# A minibinder against tomato chloroplastic DCL

The binder covered a surface of tomato chloroplastic protein DCL where helices present a patch of aliphatic and aromatic side chains, bordered by charged residues and by loops with exposed backbone. Its first helix lay on the hydrophobic patch, its third passed a target arginine, and its short fourth helix met the loops.

Target sequence: GSEGGGIRSDNAELLRKPVISTELETTSESEELVKEESDDEVGKKSGDGEGWVDWEDQILEDTVPLVGFVRMILHSGKYAIGDRLSPDHQRTILQRLLPYHPECDKKIGPGVDYITVGYHPDFENSRCLFIVRKDGETVDFSYWKCIKGLIRKNYPLYADSFILRHFRKRRRND

Starting binder, 71 residues: NFPRLIKRLILLIIFGGQPEAFEEAERILRELKRKANSPEERELVDRLEELNREMKEEFEKGEFKGEFADN

The two are predicted to dock like this:
Amino acid sequence: GSEGGGIRSDNAELLRKPVISTELETTSESEELVKEESDDEVGKKSGDGEGWVDWEDQILEDTVPLVGFVRMILHSGKYAIGDRLSPDHQRTILQRLLPYHPECDKKIGPGVDYITVGYHPDFENSRCLFIVRKDGETVDFSYWKCIKGLIRKNYPLYADSFILRHFRKRRRND
Amino acid sequence: NFPRLIKRLILLIIFGGQPEAFEEAERILRELKRKANSPEERELVDRLEELNREMKEEFEKGEFKGEFADN
């Protein structure tokens, strides 16, 4: 449906058109033969063959639609820099994304007036989400921190391994 | 093995966010093009290839730097 429906019946909610959400659901059968580099064990194999749980599939089902939703807001051309997000998009962010930010309360401060798109203060080619507070202050926040927070909250035993294994690494990040 | 490689692609393309991940995704995509057995599978592979290309272009333009910053 629209961008903030909150319906999750068939994994098509936030990424209703992207093939990823549908094909992810189709590919949730999980017998992992692909070598993932080296030593890691994010619940992909319990060694039992049946009845085991693929925690990566569950994490993907919880996170990929939100990533797609934010990508639509930031990169689809729907919003120019400075545009207020629609009420539905703001509600989705405030209900399903921002609460997972480890500093959510600080980001909200005295209250949210609206959410907008802007350039990151330190990386001028990078679009990010901004909160405009009721006191007029504007603060940015990382949606990837929100995604990591979601994973940590909902999958506490597997989150650190998943993040270490799959998220962009900082080797010589300048 | 097709479903497992698709899952690997999603992890690389969406969460990897860096040249090594995009390059590995390209290798897996070439393998999947040889293995796809149906129009539906071929369409899925094509869509993932397009997504990988889009993400790679965004990375090269510097559009990802703020998304991974610690804010």

All structures and binding effects described here were computed, and none has been tested by experiment. A script chose the edits and applied each set to the current lead, initially the starting binder.

## The fourth helix and the charged border

The first design combined F64W and K65F in the fourth helix. Binder Phe64 had only grazed target Arg71, Ser126 and Arg168, while Lys65 rested against target Phe123. The pair was predicted to be neutral and was not kept. In a shifted pose, Phe65 reached target Arg168 as well as Phe123, but Trp64 remained marginal. Polar contacts were lost elsewhere, including the hydrogen bond from binder Glu67 to target His75, perhaps offsetting the added packing.

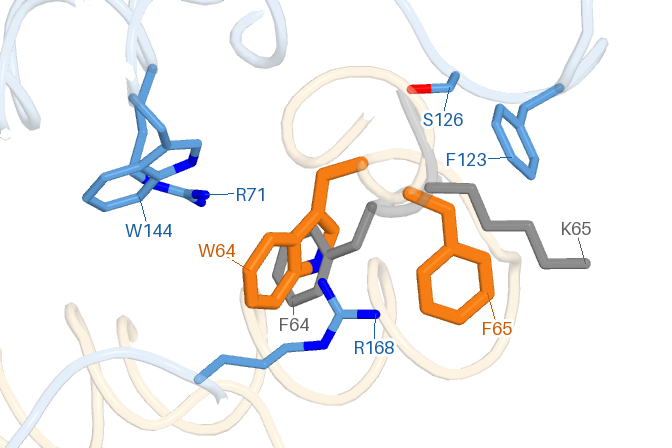
K65F and F64W near target Phe123, Ser126, Trp144 and Arg168, with old side chains in gray, new ones in orange and target residues in blue. These views use one predicted model apiece and draw its polar contacts as dashes; the text counts only contacts that most of the models share.

Next came K7R and L44E. Binder Lys7, in the first helix, formed salt bridges with target Asp54, Glu56 and Asp57 and touched Leu60; Leu44, in the third, had no consistent partner. Predicted binding was essentially unchanged, and the current lead stood. Arg7 paired with target Glu37, Asp54 and Asp57 as the pose moved, and Glu44 hardly reached the target. Either positive side chain seemed to suit this acidic border.

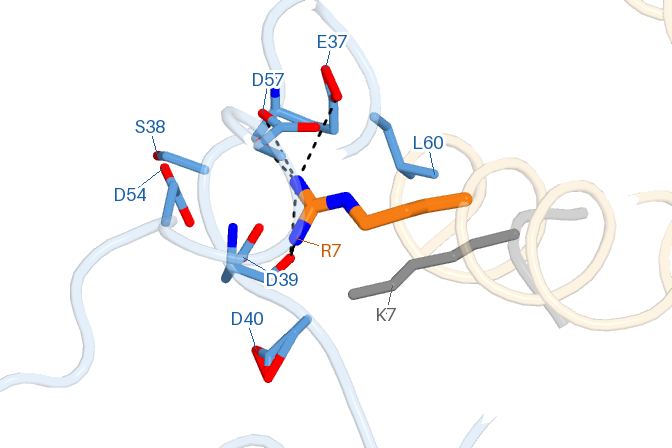
K7R among target Glu37, Asp39, Asp54, Asp57 and Leu60.

M55K and K65S replaced a third-helix methionine lying against target Arg71 and the lysine beside target Phe123. The modelled interaction got slightly stronger, and this design became the current lead. Both new residues kept those partners, although Lys55 brought like charges together. A new salt bridge from binder Glu54 to target Arg71 may have compensated, but neither edit could be credited alone.

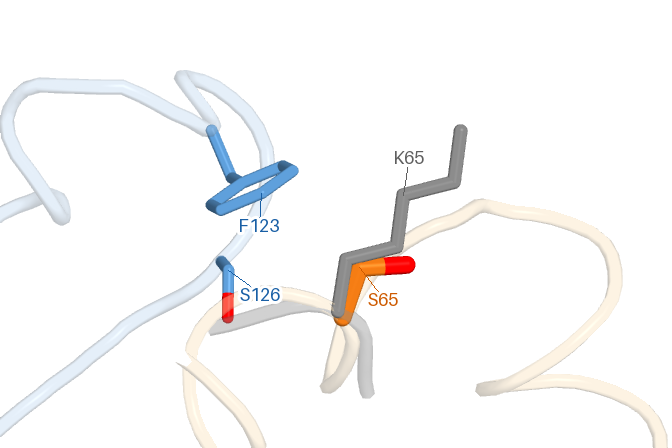
K65S beside target Phe123 and Ser126.

## The hydrophobic patch and its neighbours

L11H changed a first-helix leucine nestled among target Leu60, Phe162 and His166. It was predicted to be strongly deleterious and was discarded. The binder could no longer be placed reliably, so there were no new contacts to interpret. Burying a polar imidazole in this largely hydrophobic site probably cost hydration without supplying suitable hydrogen bonds.

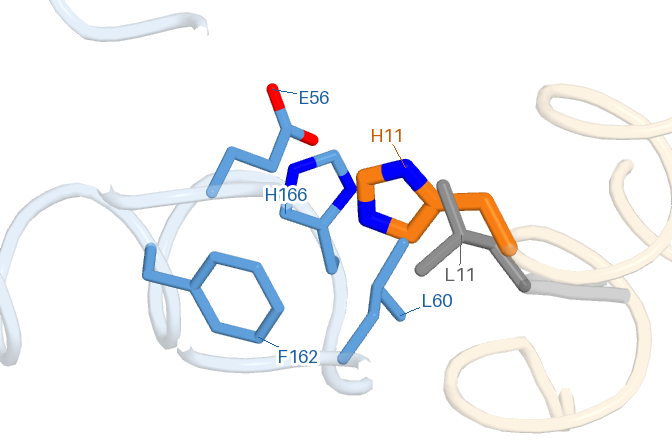
L11H with target Glu56, Leu60, Phe162 and His166.

F64L altered the fourth-helix phenylalanine, which now just brushed target Ser126. Predicted binding was stronger, and the edit was carried forward. Leu64 made only glancing contact with target His75 and Ser126, and binder Glu54 lost its salt bridge, so the contacts did not explain the gain. A smaller side chain may have let the helix settle more easily than phenylalanine or tryptophan did.

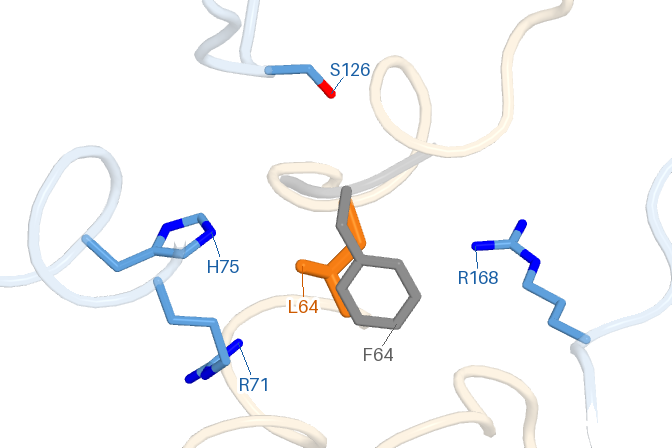
F64L near target Arg71, His75, Ser126 and Arg168.

Another design combined L11I, Q18D, R47F and G66A. Binder Leu11 occupied the hydrophobic patch, Gln18 leaned on target Arg168, Arg47 sat near the like charge of target Arg16, and the Gly66 backbone hydrogen-bonded to target Ser126. Together the edits were predicted to be neutral, and none was retained. Ile11 held target Leu60 and His166 but lost Phe162, while Asp18 stayed against Arg168. Phe47 met target Leu15, and Ala66 added target His120 while keeping its backbone bond. Isoleucine apparently preserved the hydrophobic character that histidine had lacked.

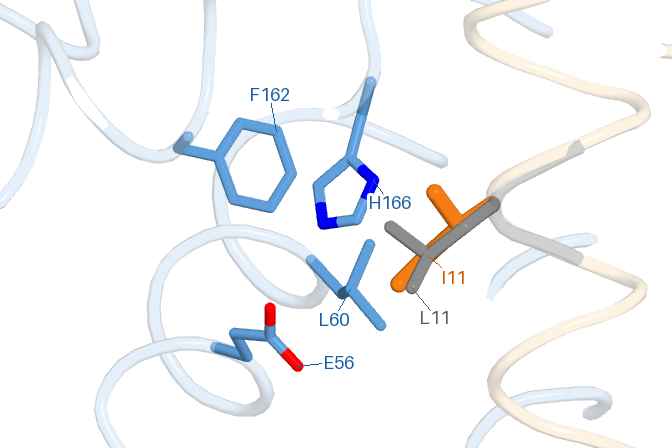
L11I with target Glu56, Leu60, Phe162 and His166.

## The first helix, its loop and the target's terminal segments

G17M put a side chain on a binder loop glycine whose backbone hydrogen-bonded to target Arg168. It was predicted to destabilize the complex slightly and was dropped. Met17 reached target Trp144 and Phe167, but its own bond to Arg168 disappeared, as did the one between the backbones of binder Phe15 and target Arg168. Glycine probably allowed a loop geometry worth more than the added packing.

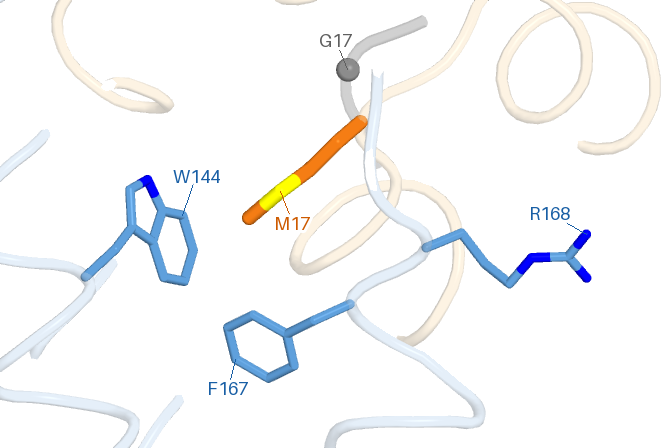
G17M beside target Trp144, Phe167 and Arg168.

Q18D and R47F then appeared as a pair, replacing the loop glutamine against target Arg168 and the third-helix arginine near target Arg16. The modelled interaction stayed about the same, leaving the current lead in place. Asp18 touched target Lys169, and Phe47 lay against target Leu15 and Arg16. Removing the like-charge pairing brought no evident gain, perhaps because solvent already screened it.

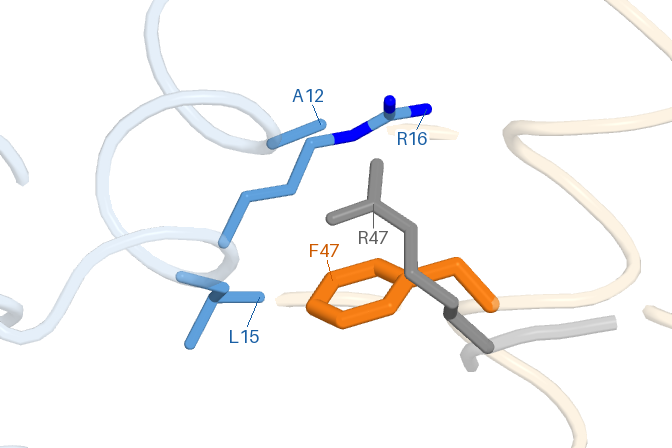
R47F near target Ala12, Leu15 and Arg16.

I10W enlarged a first-helix residue that touched target Asn11. Predicted binding was slightly weaker, so isoleucine stayed. Trp10 spread across target Leu15, Arg16, Lys17, Pro18 and Leu60, while binder Phe15 lost contact with target His166. The indole may have recruited the target's N-terminal segment at some cost to the fit on the central patch.

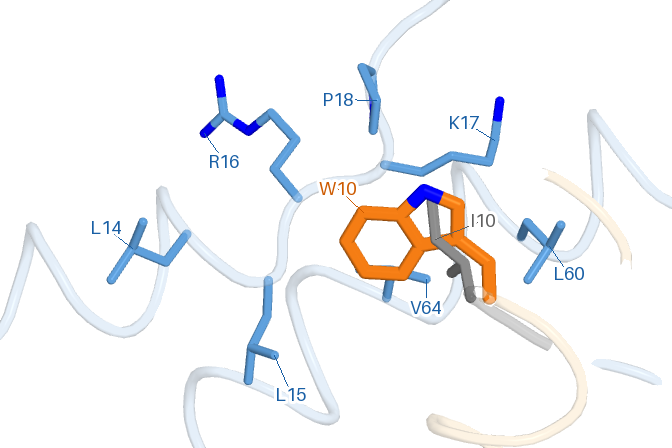
I10W among target Leu15, Arg16, Lys17, Pro18 and Leu60.

## The binder's C-terminal region and the target loops

G66A and N71Q changed two binder residues that made backbone hydrogen bonds, Gly66 to target Ser126 and the terminal Asn71 to target Lys107. This design was predicted to be neutral and was set aside. Ala66 kept its bond and touched target His120 and Phe123, while Gln71 moved to target Lys145. Binder Ala69 lost its contact with His120, suggesting that packing had mostly been redistributed.

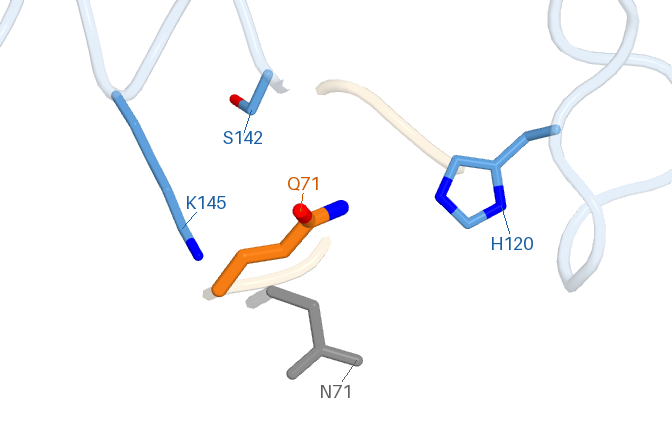
N71Q near target His120, Ser142 and Lys145, with the old binder laid onto the new pose.

L51D and S65Y replaced a third-helix leucine that skimmed target Arg71 and the serine that contacted target Phe123 and, through its backbone, Ser126. Predicted binding hardly changed, and the current lead remained. Asp51 touched target Ile20 and hydrogen-bonded to Ser21, while Tyr65 reproduced the serine's contacts. Lysine, phenylalanine, serine and tyrosine had all reached Phe123, suggesting that binder position 65 was permissive.

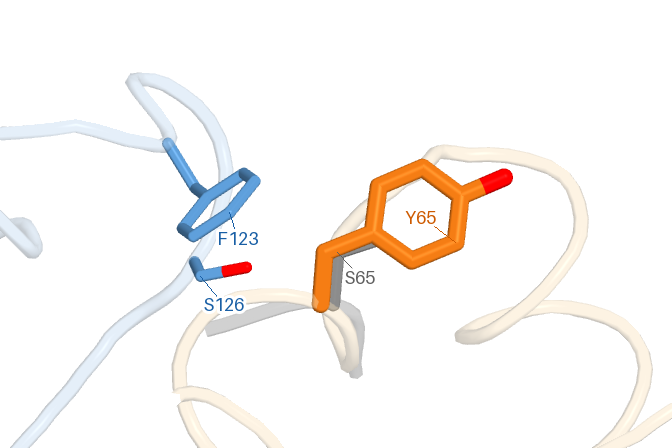
S65Y beside target Phe123 and Ser126.

G66E and E67M altered adjacent fourth-helix residues. Binder Gly66 supplied its backbone bond to target Ser126, and Glu67 hydrogen-bonded to target His75, Tyr143 and Trp144. The pair was predicted to be deleterious, though with some doubt, and was not adopted. Glu66 still touched Ser126 and Met67 lay against target Trp144 and Arg168, but those hydrogen bonds were gone, along with the one from binder Ser65 to Ser126. Losing this polar network was a plausible cost, although the two edits were not separated.

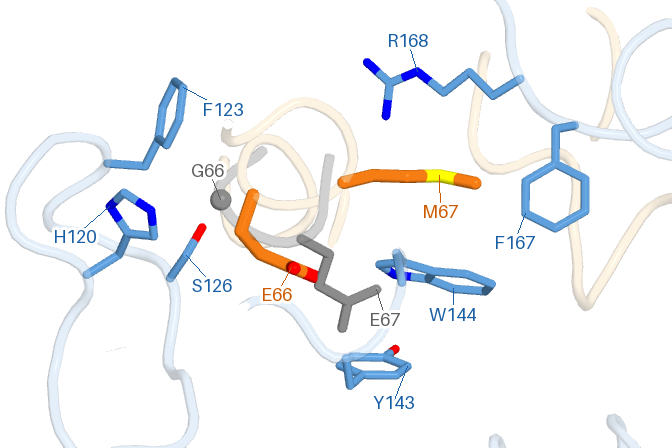
E67M and G66E near target Ser126, Tyr143, Trp144 and Arg168.

L11I, I14T, F68I and N71Q spanned both ends of the binder. Leu11 contacted target Leu60, Phe162 and His166, and Ile14 contacted target Val64 and Val67. Phe68 lay against target Arg168 with a backbone bond to Arg170, and Asn71 bonded to target Lys107. The set was predicted to stabilize the complex slightly and became the current lead.

In the shifted pose, Ile11 kept target Leu60 and His166, Thr14 kept both valines, and Ile68 only grazed Arg168. Gln71 now lay against target Trp144 and Phe167, with a backbone bond to Lys148, while binder Phe15 lost its backbone bond to Arg168. Because L11I and N71Q had each appeared in neutral designs, the gain may have depended on the other edits or on the combination; the smaller residue 68 possibly made room for the terminus.

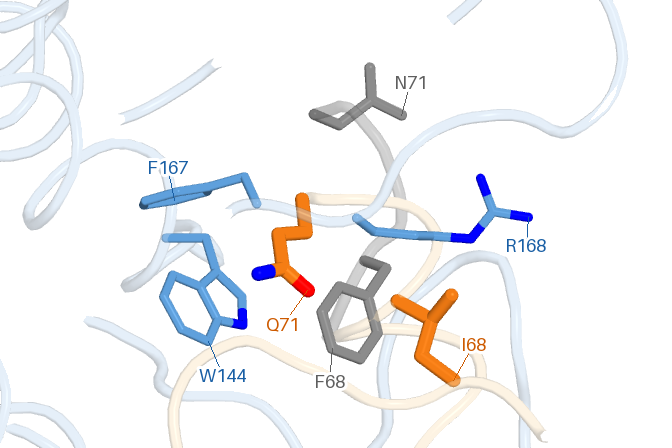
N71Q and F68I near target Trp144, Phe167 and Arg168, with the old binder laid onto the new pose.

E63I, S65K, G66A and Q71N followed. The backbones of binder Glu63, Ser65 and Gly66 all bonded to target Ser126, Ser65 also touched Phe123, and Gln71 engaged target Trp144, Phe167 and Lys148. The edits were predicted to be neutral and were not kept. Despite a shift in pose, those backbone bonds survived, though the one from binder Gly62 to Ser126 did not. Ala66 added target His120 and Phe123, and Asn71 exchanged target Phe167 for a bond to the Arg168 backbone. Recognition through the main chain probably explained the tolerance.

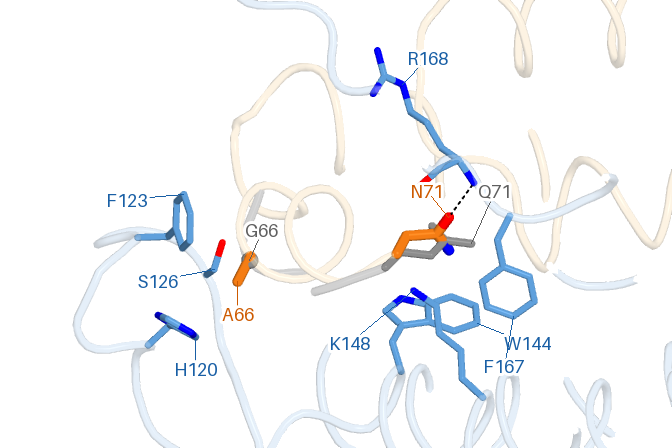
Q71N and G66A with target His120, Phe123, Ser126, Trp144, Lys148 and Arg168.

## What the DCL surface asks of a binder

The best design overall carried L11I, I14T, M55K, F64L, K65S, F68I and N71Q. Its predicted binding was far stronger than that of the starting binder, and its interface was modelled with confidence.

Final sequence: NFPRLIKRLIILITFGGQPEAFEEAERILRELKRKANSPEERELVDRLEELNREKKEEFEKGELSGEIADQ

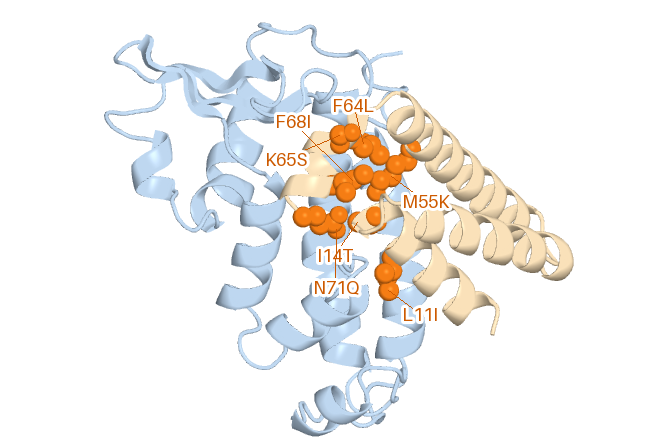
The whole final complex, with the target in pale blue, the binder in pale orange and side chains that differ from the start as orange spheres.

The predictions favored a first helix with leucine or isoleucine at binder position 11, against target Leu60 and His166. Binder Phe15, never varied, covered target Leu60, Trp144, Phe162 and Phe167, and position 14 accepted isoleucine or threonine against the target valines. At the border, lysine or arginine at binder position 7 matched the acidic patch around target Asp57, while the unedited Glu58 paired with target Arg71.

In the fourth helix, the predictions favored leucine over phenylalanine at position 64, the only gain traced to a single edit. They also favored backbone hydrogen bonds to target Ser126, with glycine or alanine at binder position 66, and probably Glu67 for bonding to target His75 and Tyr143. They argued most strongly against histidine at binder position 11, mildly against tryptophan at 10 or methionine in place of Gly17, and tentatively against combining G66E with E67M.